# Reworking a Four-Helix Minibinder Against an Aminotransferase Class V-Fold Enzyme

The target is an aminotransferase class V-fold PLP-dependent enzyme from an Actinomycetes bacterium; the sequence shown may be one domain of it. The binder is a minibinder of 81 residues.

Target sequence: MGPRRPRFFIAQGGIEVIAEVGVQRIRERQWELQDRVFEHADRLGLDVRTPPERRARGGVVNVRVGPEAERICHALLTRDVCTDFRGDGLRISPHFFTDEDDVDRCFAELGRLV

Starting binder sequence: DELERLIREFSRGKTKDDLVRIVVEEGSKVLKPRQLALTEHAARRSIAKAPGKSLRELVLEFAVMLADTEAQARRDAAADQ

Predicted starting complex, target first:
């Protein structure tokens, strides 16, 4: 079951109804990109707070980078790597990545900062 | 079939820029300014990086992106209480 609310669908003229009904292929692609995120984080020795099981994942992968998470997030943005942060974790969303190259580039840049 | 009908109905008369505007308008109801700016940036980057991507593909991507981003924002708000 996705994270949808029927009332929001009504307000959006159908866009959330579309998300509710037709997301399986997009989810499978997101899982592939997230798998790659887990692989890179493991290679760099970074703790991943997001459960590794695909169905237990949310929309983002939360990678712990420490108390400088905000600075790291901003530094990544200067290299056109779009992430978010909360606390000491980076939030890496497959929505910000078009393909595996985006994931690889994200972690090449992150590896220089941690 | 049901998905394709919904996509066609939603897409009728819209441009890729219209989709970004809709994402921003709907996102602004739930998202804080920084999250909204990141969401808009991601939407525009998806269009720019793949100019041949169809309106159909973008509708699907943006619907899922908006739903996921709003769900995370709600989880964050709940955790802060």
């Amino acid at each position: 079951m996705g994270p949808r609310r029927p009332r929001f669908f009504i307000a959006q003229g159908g866009i959330e109804v579309i998300a509710e009904v037709g997301v399986q292929r997009i989810r499978e692609r997101q899982w592939e990109l997230q798998d790659r995120v887990f692989e890179h984080a493991d290679r760099l020795g970074l703790d991943v707070r997001t459960p590794p099981e695909r169905r237990a994942r949310g929309g983002v992968v939360n990678v712990r980078v420490g108390p400088e998470a905000e600075r790291i997030c901003h530094a990544l943005l200067t290299r056109d790597v779009c992430t978010d942060f909360r606390g000491d974790g980076l939030r890496i969303s497959p929505h910000f990545f078009t393909d595996e190259d985006d994931v690889d580039r994200c972690f090449a840049e992150l590896g220089r900062l941690v | 079939d049901e998905l394709e009908r919904l996509i066609r109905e939603f897409s009728r008369g819209k441009t890729k820029d219209d989709l970004v505007r809709i994402v921003v308008e709907e996102g602004s109801k739930v998202l804080k300014p920084r999250q909204l700016a990141l969401t808009e940036h991601a939407a525009r980057r998806s269009i720019a990086k793949a100019p041949g991507k169809s309106l159909r593909e973008l509708v699907l991507e943006f619907a899922v992106m908006l739903a996921d981003t709003e769900a995370q924002a709600r989880r964050d708000a709940a955790a802060d209480q």

Every structure and every verdict here is computed; no laboratory measurement of binding supports them.

The target's site combines a nonpolar helical face with many charges. I15, I18, A19, G22 and I26 line the helix, with R25 and R27 close by. Beyond them lie the acids D80, D84 and D102, the arginines R86, R91 and R105, and the aromatic pair H95 and F96.

In the starting model, the binder's helix 1 sets L3, I7 and F10 against I18, and F10 also reaches I15. Helix 3 brings positive charge to the target's acids: R34 pairs with D84, R45 with D80 and D102, and K49 with D102. Helix 4 lays A63 on I15, I18 and A19, while V64 meets I26 and H95. Farther along that helix, D68 pairs with R27, D76 with R86 and R91, and D80 with R86.

Each candidate below is compared with the working design, which changes only when a candidate improves on it. The question each time is whether the mutation is helpful, harmless or harmful.

## 1. L3→R

Problem: Position 3 is near the start of the binder's helix 1. What happens when a nonpolar leucine becomes a long, positively charged arginine?

Solution: The mutation is predicted to be harmless, and the working design stays as it is. L3 packs against the target's I18. R3 still does, and its side chain adds an H-bond to the I18 backbone. The pose shifts as well: L60 gains G22, A63 trades I18 for F8, and E26 loses Q12. Arginine's long carbon chain can probably stand in for leucine here, while the other gains and losses roughly cancel.

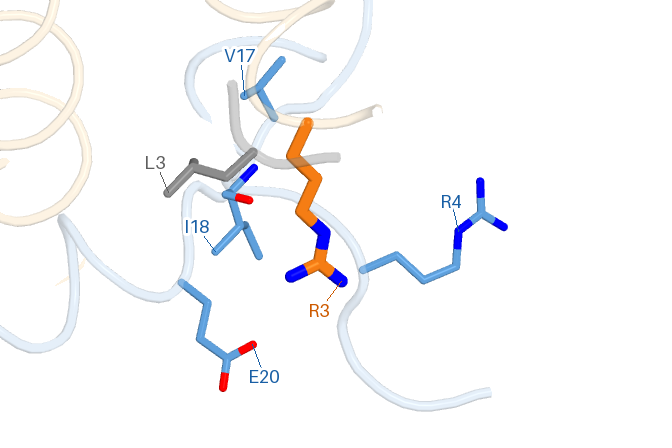
Close-up of L3→R, with the old side chain in gray, the new one in orange and target residues R4, V17, I18 and E20 in blue. In every panel, a dashed line is a polar contact in that particular model; a bond that most other predictions lack is treated as absent in the text.

## 2. D68→H

Problem: Position 68 lies midway along helix 4. Can histidine, a ring with little or no charge, replace a negatively charged aspartate?

Solution: This candidate is predicted to be severely harmful, so D68 stays. In the working design, D68 forms a salt bridge with the target's R27, H-bonds to H95, and packs against G59 and H95. The model gives no reliable placement for H68, so its new contacts cannot be read. A likely reason for the drop is the loss of the negative charge facing R27.

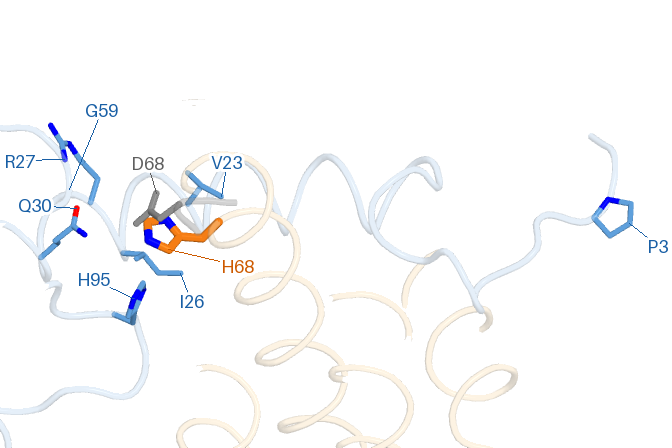
Close-up of D68→H, with target residues P3, V23, I26, R27, Q30, G59 and H95.

## 3. L38→Y/L60→F/E70→S

Problem: Three mutations arrive together. Position 38 is on helix 3; positions 60 and 70 are on helix 4. Two leucines become aromatic, and a glutamate becomes a small, uncharged serine. Does the set pay off?

Solution: As a set, the mutations are predicted to be harmful, and none is kept. L38 packs against the target's D84, L60 has only marginal contact with I18 and I26, and E70 has no lasting partner. The model cannot place the three new side chains with confidence. The larger rings may crowd the interface, but nothing here separates one mutation's effect from another's.

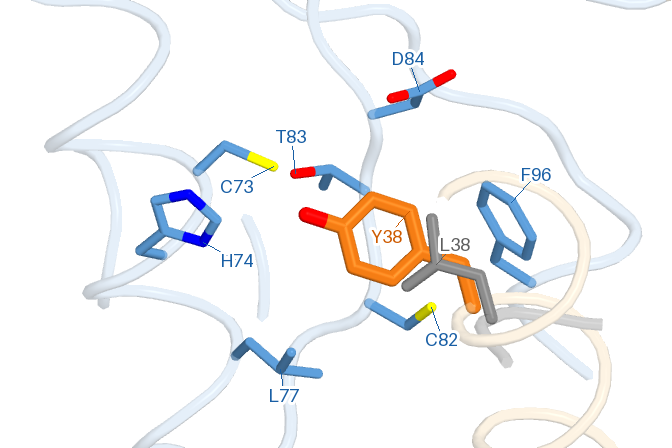
Close-up of L38→Y, with target residues C73, H74, L77, C82, T83, D84 and F96.

## 4. R34→F

Problem: Position 34 is on helix 3. Here a positively charged arginine gives way to a nonpolar aromatic ring. Is the charge essential?

Solution: Apparently not: the swap is predicted to be harmless, though it brings no gain and R34 remains. R34 forms a salt bridge with the target's D84 and packs against F85. F34 gives up both and settles on C73, H74 and L77 instead. The new nonpolar contact probably makes up for the lost charge pair.

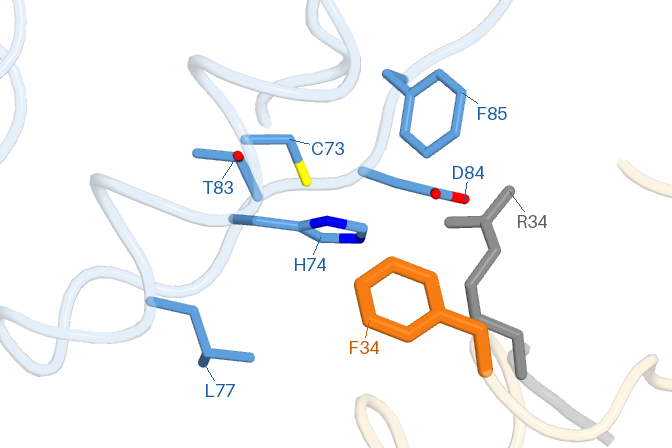
Close-up of R34→F, with target residues C73, H74, L77, T83, D84 and F85.

## 5. H41→R

Problem: Position 41 is also on helix 3. Does a longer side chain with a full positive charge serve better than histidine?

Solution: Yes, the mutation is predicted to be helpful, and R41 joins the working design. H41 packs against the target's C82, whereas R41 packs against L77 and forms a salt bridge with D80. Elsewhere, L3 and E4 both pick up R25, E4 through a salt bridge, and L60 gains G22. D76 loses a backbone H-bond to R86. The new charge pair with D80 is the likeliest source of the gain.

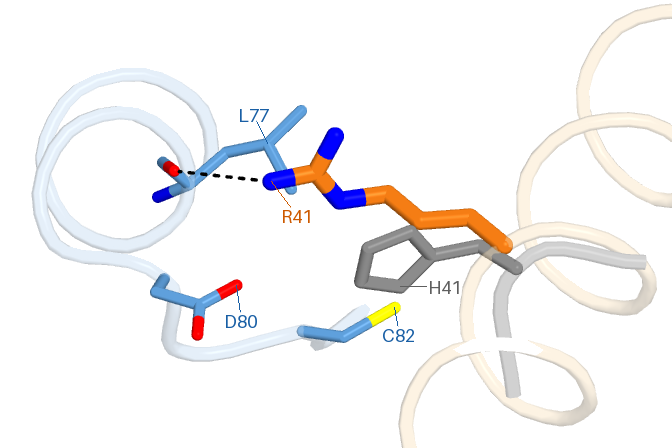
Close-up of H41→R, with target residues L77, D80 and C82.

## 6. L60→M

Problem: Position 60 is near the start of helix 4. Methionine is nonpolar like leucine, but slimmer and more flexible. Is it an even trade?

Solution: No, it is predicted to be harmful, and L60 is retained. In the working design, L60 packs against the target's G22, R25 and I26; M60 keeps only I26. L3 gains I18, while F10 loses G13. Leucine's branched shape probably fills this spot better than a flexible chain does.

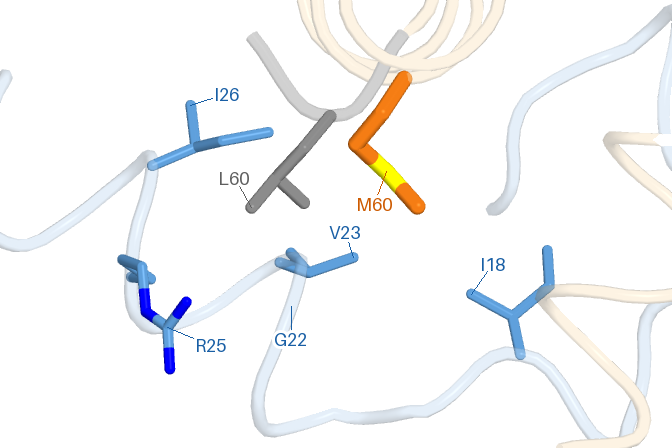
Close-up of L60→M, with target residues I18, G22, V23, R25 and I26.

## 7. D68→Y

Problem: Back at position 68 on helix 4, the replacement is now tyrosine, large and aromatic with a polar tip. Could size and a hydroxyl group make up for the missing charge?

Solution: The prediction is severely harmful, and D68 stays in place. As before, D68 pairs with the target's R27, H-bonds to H95, and packs against G59 and H95. No trustworthy position emerges for Y68. Like histidine, tyrosine cannot supply the negative charge that R27 probably favors.

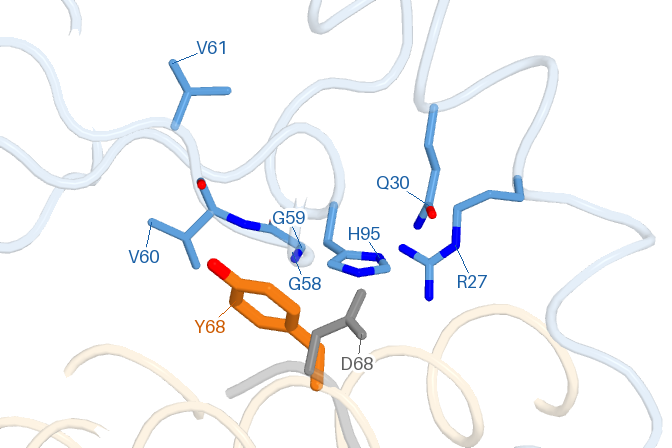
Close-up of D68→Y, with the variant laid onto the earlier design's pose and target residues R27, Q30, G58, G59, V60, V61 and H95.

## 8. A63→I

Problem: Position 63 is on helix 4. Would a bulkier nonpolar side chain make more of its surroundings than alanine does?

Solution: Far from it: this candidate is predicted to be severely harmful and is set aside. A63 rests directly on the target's I15, I18 and A19. The model does not settle on a dependable pose for I63. The likely problem is size, since a residue already touching three neighbors may have no room to grow.

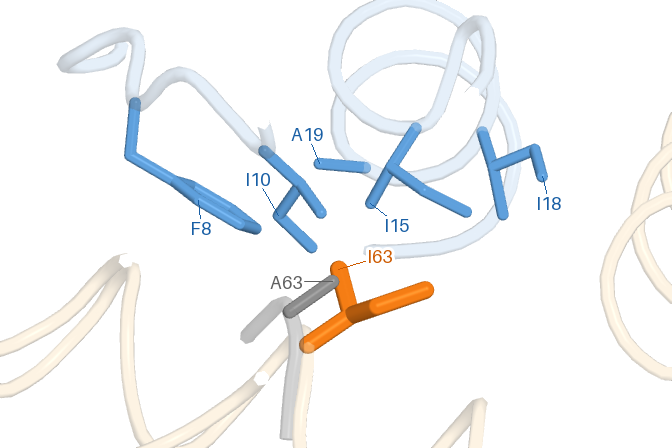
Close-up of A63→I, with target residues F8, I10, I15, I18 and A19.

## 9. L60→W

Problem: At position 60 on helix 4, the slimmer methionine has been tried. What about tryptophan, the largest side chain of all?

Solution: It is predicted to be severely harmful, and L60 holds its place. L60 packs against the target's G22, R25 and I26, but the modelling yields no clear placement for W60. The wide double ring is probably too big for a space that leucine fills.

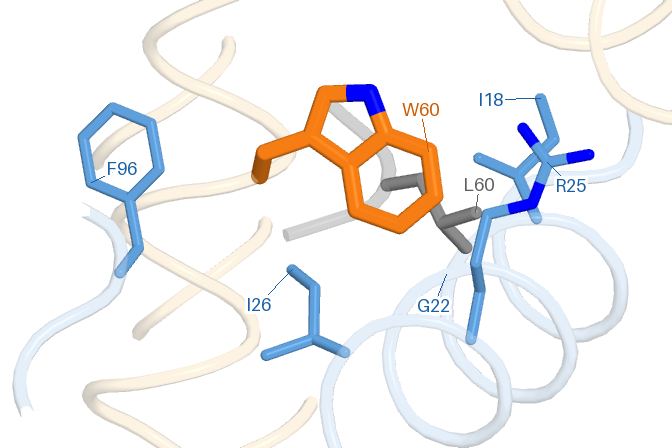
Close-up of L60→W, with target residues I18, G22, R25, I26 and F96.

## 10. E4→D

Problem: Position 4 is on helix 1. Glutamate and aspartate carry the same charge, but aspartate is shorter. Does that small difference matter?

Solution: The mutation is predicted to be helpful, and D4 enters the working design. The listed contacts do not say why. E4 and D4 both form a salt bridge with the target's R25, and the only other change is a loss, F10's packing against G13. A shorter acid may simply suit this pairing better.

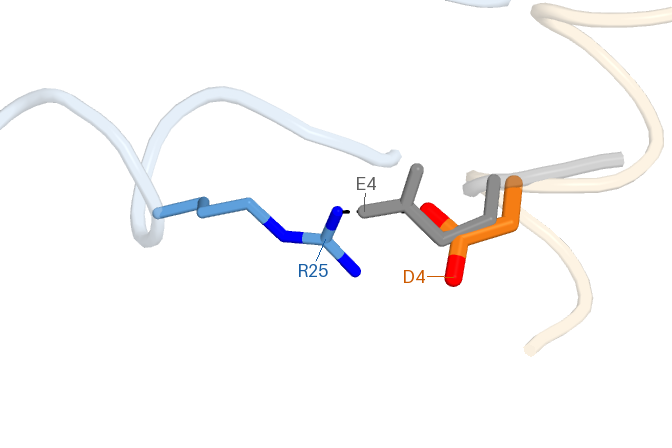
Close-up of E4→D, with target residue R25.

## 11. K49→E/L60→F/Q72→R

Problem: Position 49 is on helix 3; positions 60 and 72 are on helix 4. Together, the mutations reverse a charge, put a ring in place of leucine and add a positive charge. Can the interface absorb all three?

Solution: The combination is predicted to be severely harmful, and the working design is unchanged. K49 forms a salt bridge with the target's D102, L60 packs against G22 and R25, and Q72 packs against R91. None of the replacements can be placed with confidence. On charge alone, E49 should repel D102 and R72 should repel R91, but the separate contributions remain unknown.

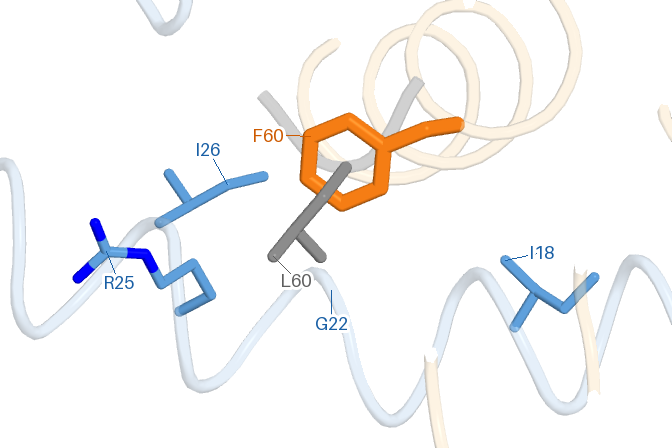
Close-up of L60→F, with target residues I18, G22, R25 and I26.

## 12. A48→E

Problem: Position 48 is on helix 3, where alanine has no lasting contact with the target. Is a larger, negatively charged glutamate tolerated there?

Solution: It is predicted to be severely harmful, so A48 stays. E48 finds no target partner either, but the pose shifts. L3 loses V21, G22 and R25, while F10 and I22 gain F8 and L38 gains F96. Weaker anchoring of helix 1 may be part of the cost, though the contacts do not show how position 48 causes it.

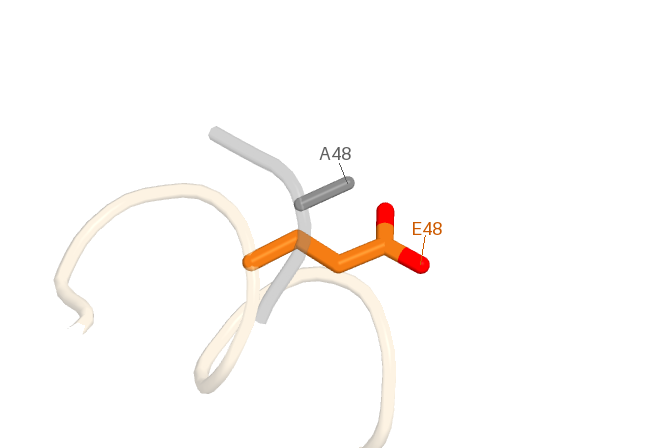
Close-up of A48→E, with no target residue close enough to be drawn.

## 13. R74→I

Problem: Position 74 is on helix 4 and also lacks a steady target contact. Can its charged arginine become a nonpolar isoleucine?

Solution: The mutation is predicted to be severely harmful, and R74 remains. Neither side chain holds a target residue. Around them, L6 loses V21, V64 loses H95, and Q72 exchanges R91 for V60. These modest changes do not account for so large a drop.

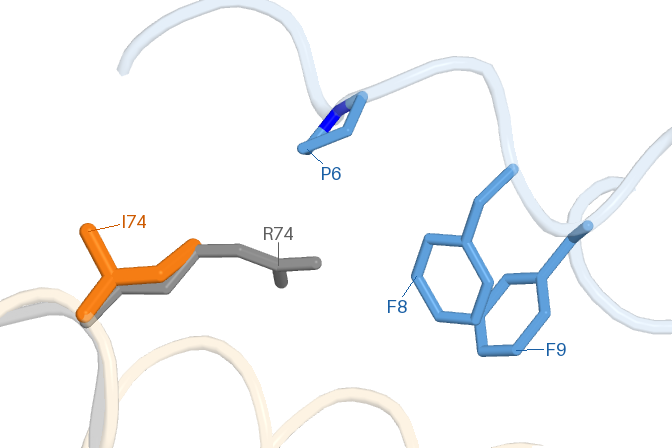
Close-up of R74→I, with target residues P6, F8 and F9.

## 14. D68→T

Problem: Threonine at position 68 of helix 4 is close to aspartate in size and still polar, but uncharged. Is that close enough?

Solution: It is not; the candidate is predicted to be severely harmful, and D68 is kept. The salt bridge to the target's R27 and the H-bond to H95 both vanish, leaving T68 with only faint contact with Q30 and H95. New contacts elsewhere, including a K49 salt bridge with D99 and a T69 H-bond to H95, do not rescue it. With size nearly matched, the missing charge is the most plausible cause.

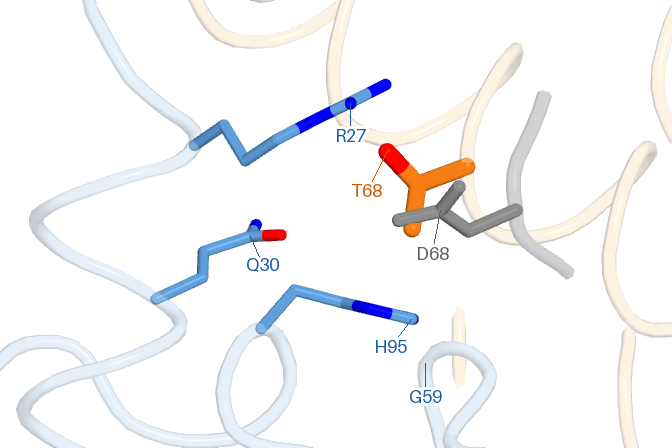
Close-up of D68→T, with target residues R27, Q30, G59 and H95.

## 15. V30→S/S46→A/E70→R

Problem: Position 30 is in a loop, 46 is on helix 3 and 70 is on helix 4. None has a steady target contact. The first two swaps are between small or medium uncharged residues; the third reverses a charge. What does the trio do?

Solution: Together the mutations are predicted to be helpful, and all three enter the working design. S30 and A46 still touch nothing on the target, while R70 forms a new salt bridge with E16. That pairing of opposite charges is the only visible explanation, but the three were not tested apart, so R70 cannot claim the gain alone.

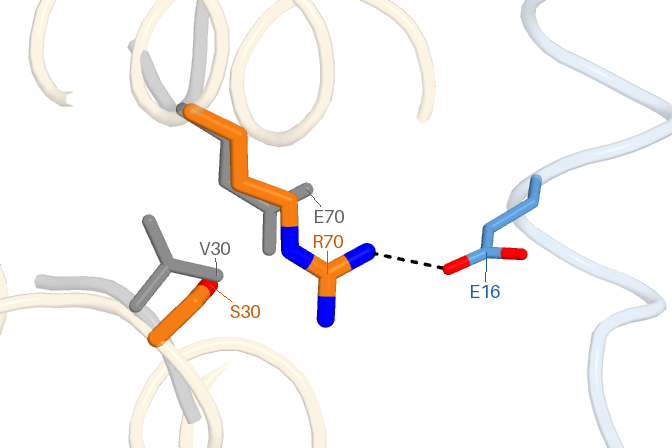
Close-up of E70→R and V30→S, with target residue E16.

## 16. A63→P

Problem: Proline is compact, but it lacks the backbone hydrogen that helices rely on. Can it replace alanine at position 63, within helix 4?

Solution: It is predicted to be severely harmful, and A63 stays. The alanine packs against the target's I15, I18 and A19; P63 has no pose firm enough to interpret. Proline probably disturbs the helix that carries this contact.

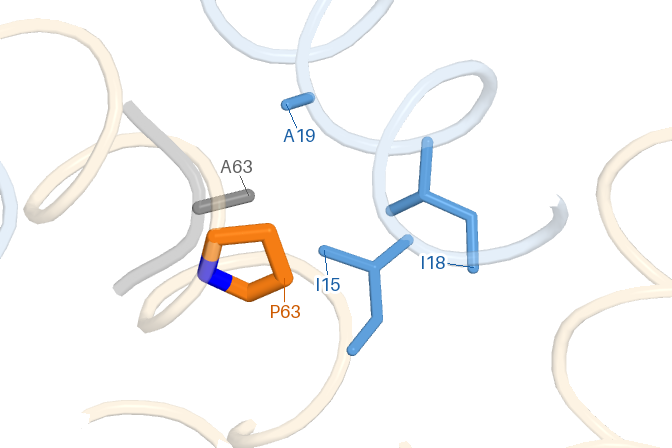
Close-up of A63→P, with target residues I15, I18 and A19.

## 17. E26→A/A42→L/V59→L

Problem: Position 26 is on helix 2, 42 on helix 3 and 59 on helix 4. One mutation removes a negative charge, and two enlarge nonpolar side chains. Is more nonpolar bulk welcome?

Solution: The set is predicted to be harmful, and the working design carries on without it. E26 sits near the target's E16, a like-charge pairing that A26 removes. L42 keeps A42's packing against F96, L59 keeps V59's against I18, and R41 gains C82. On paper nothing is lost, so the contacts leave the result unexplained and no single mutation can be blamed.

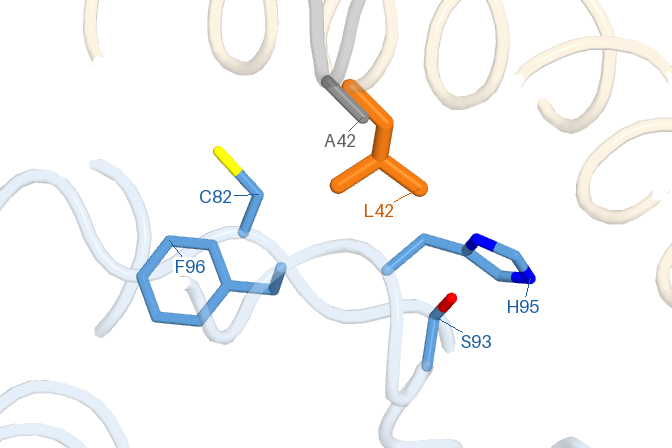
Close-up of A42→L, with target residues C82, S93, H95 and F96.

## 18. A79→E

Problem: Position 79 is near the end of helix 4. Does a negative charge there improve on alanine?

Solution: The mutation is predicted to be harmless, and A79 is retained. Alanine only grazes the target's R86, whereas E79 forms a salt bridge with it. L38 also gains F96, but R45 loses its salt bridge with D80. Since D76 and D80 of the binder already pair with R86, a third acid probably adds little.

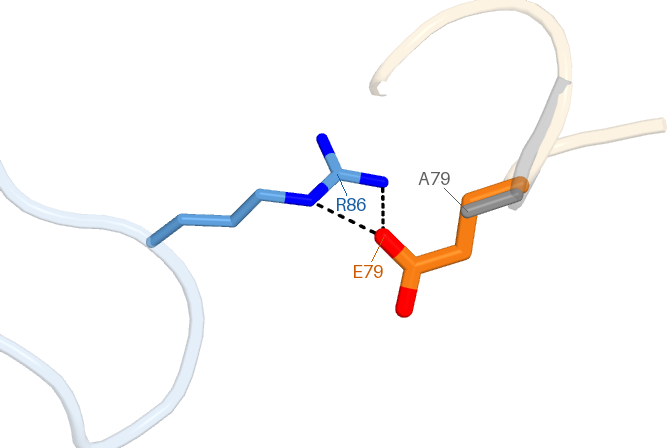
Close-up of A79→E, with target residue R86.

## The best design

The best design carries E4→D, H41→R, V30→S, S46→A and E70→R, and is predicted to be far better than the starting binder.

Final binder sequence: DELDRLIREFSRGKTKDDLVRIVVEEGSKSLKPRQLALTERAARRAIAKAPGKSLRELVLEFAVMLADTRAQARRDAAADQ

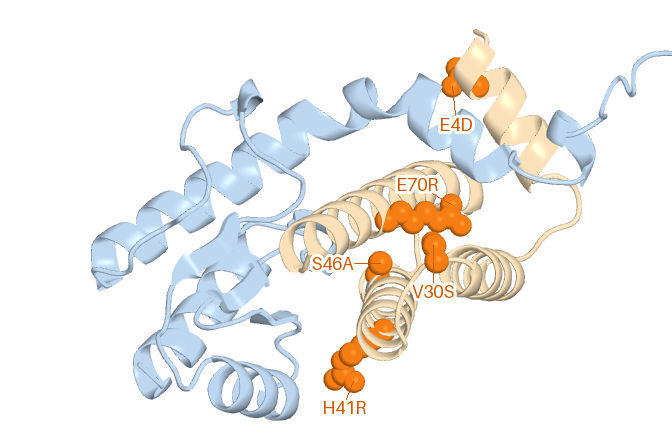
The whole final complex, with the target in pale blue, the binder in pale orange and the side chains that differ from the start as orange spheres.

## What this target wants from a binder

The predictions favor, above all, an acid at position 68, facing the target's R27 and H95. Histidine, tyrosine and threonine all fail badly there. They also favor a small residue at 63 against I15, I18 and A19, since both isoleucine and proline are severely harmful. Position 60 calls for leucine: methionine is worse and tryptophan far worse, while phenylalanine appears only in harmful combinations.

Charge should answer charge. Arginine at 41, near D80, is favored over histidine, and aspartate at 4, near R25, over glutamate. Arginine at 70, near E16, looks promising, but it arrived with two other mutations. The model also pairs R34, R45 and K49 with target acids, and D76 and D80 with R86. Of these, only position 34 was varied alone, and it accepts phenylalanine equally well.

Some positions are forgiving: 3 takes leucine or arginine, and 79 takes alanine or glutamate. Lack of contact does not mean freedom, however, as glutamate at 48 and isoleucine at 74 are both severely harmful. The predictions therefore advise against removing the acid at 68, adding bulk at 63 or 60, and assuming that a residue away from the target can be changed safely. The effects of the individual changes at 26, 38, 42, 49, 59 and 72 remain open, because each was tried only in company.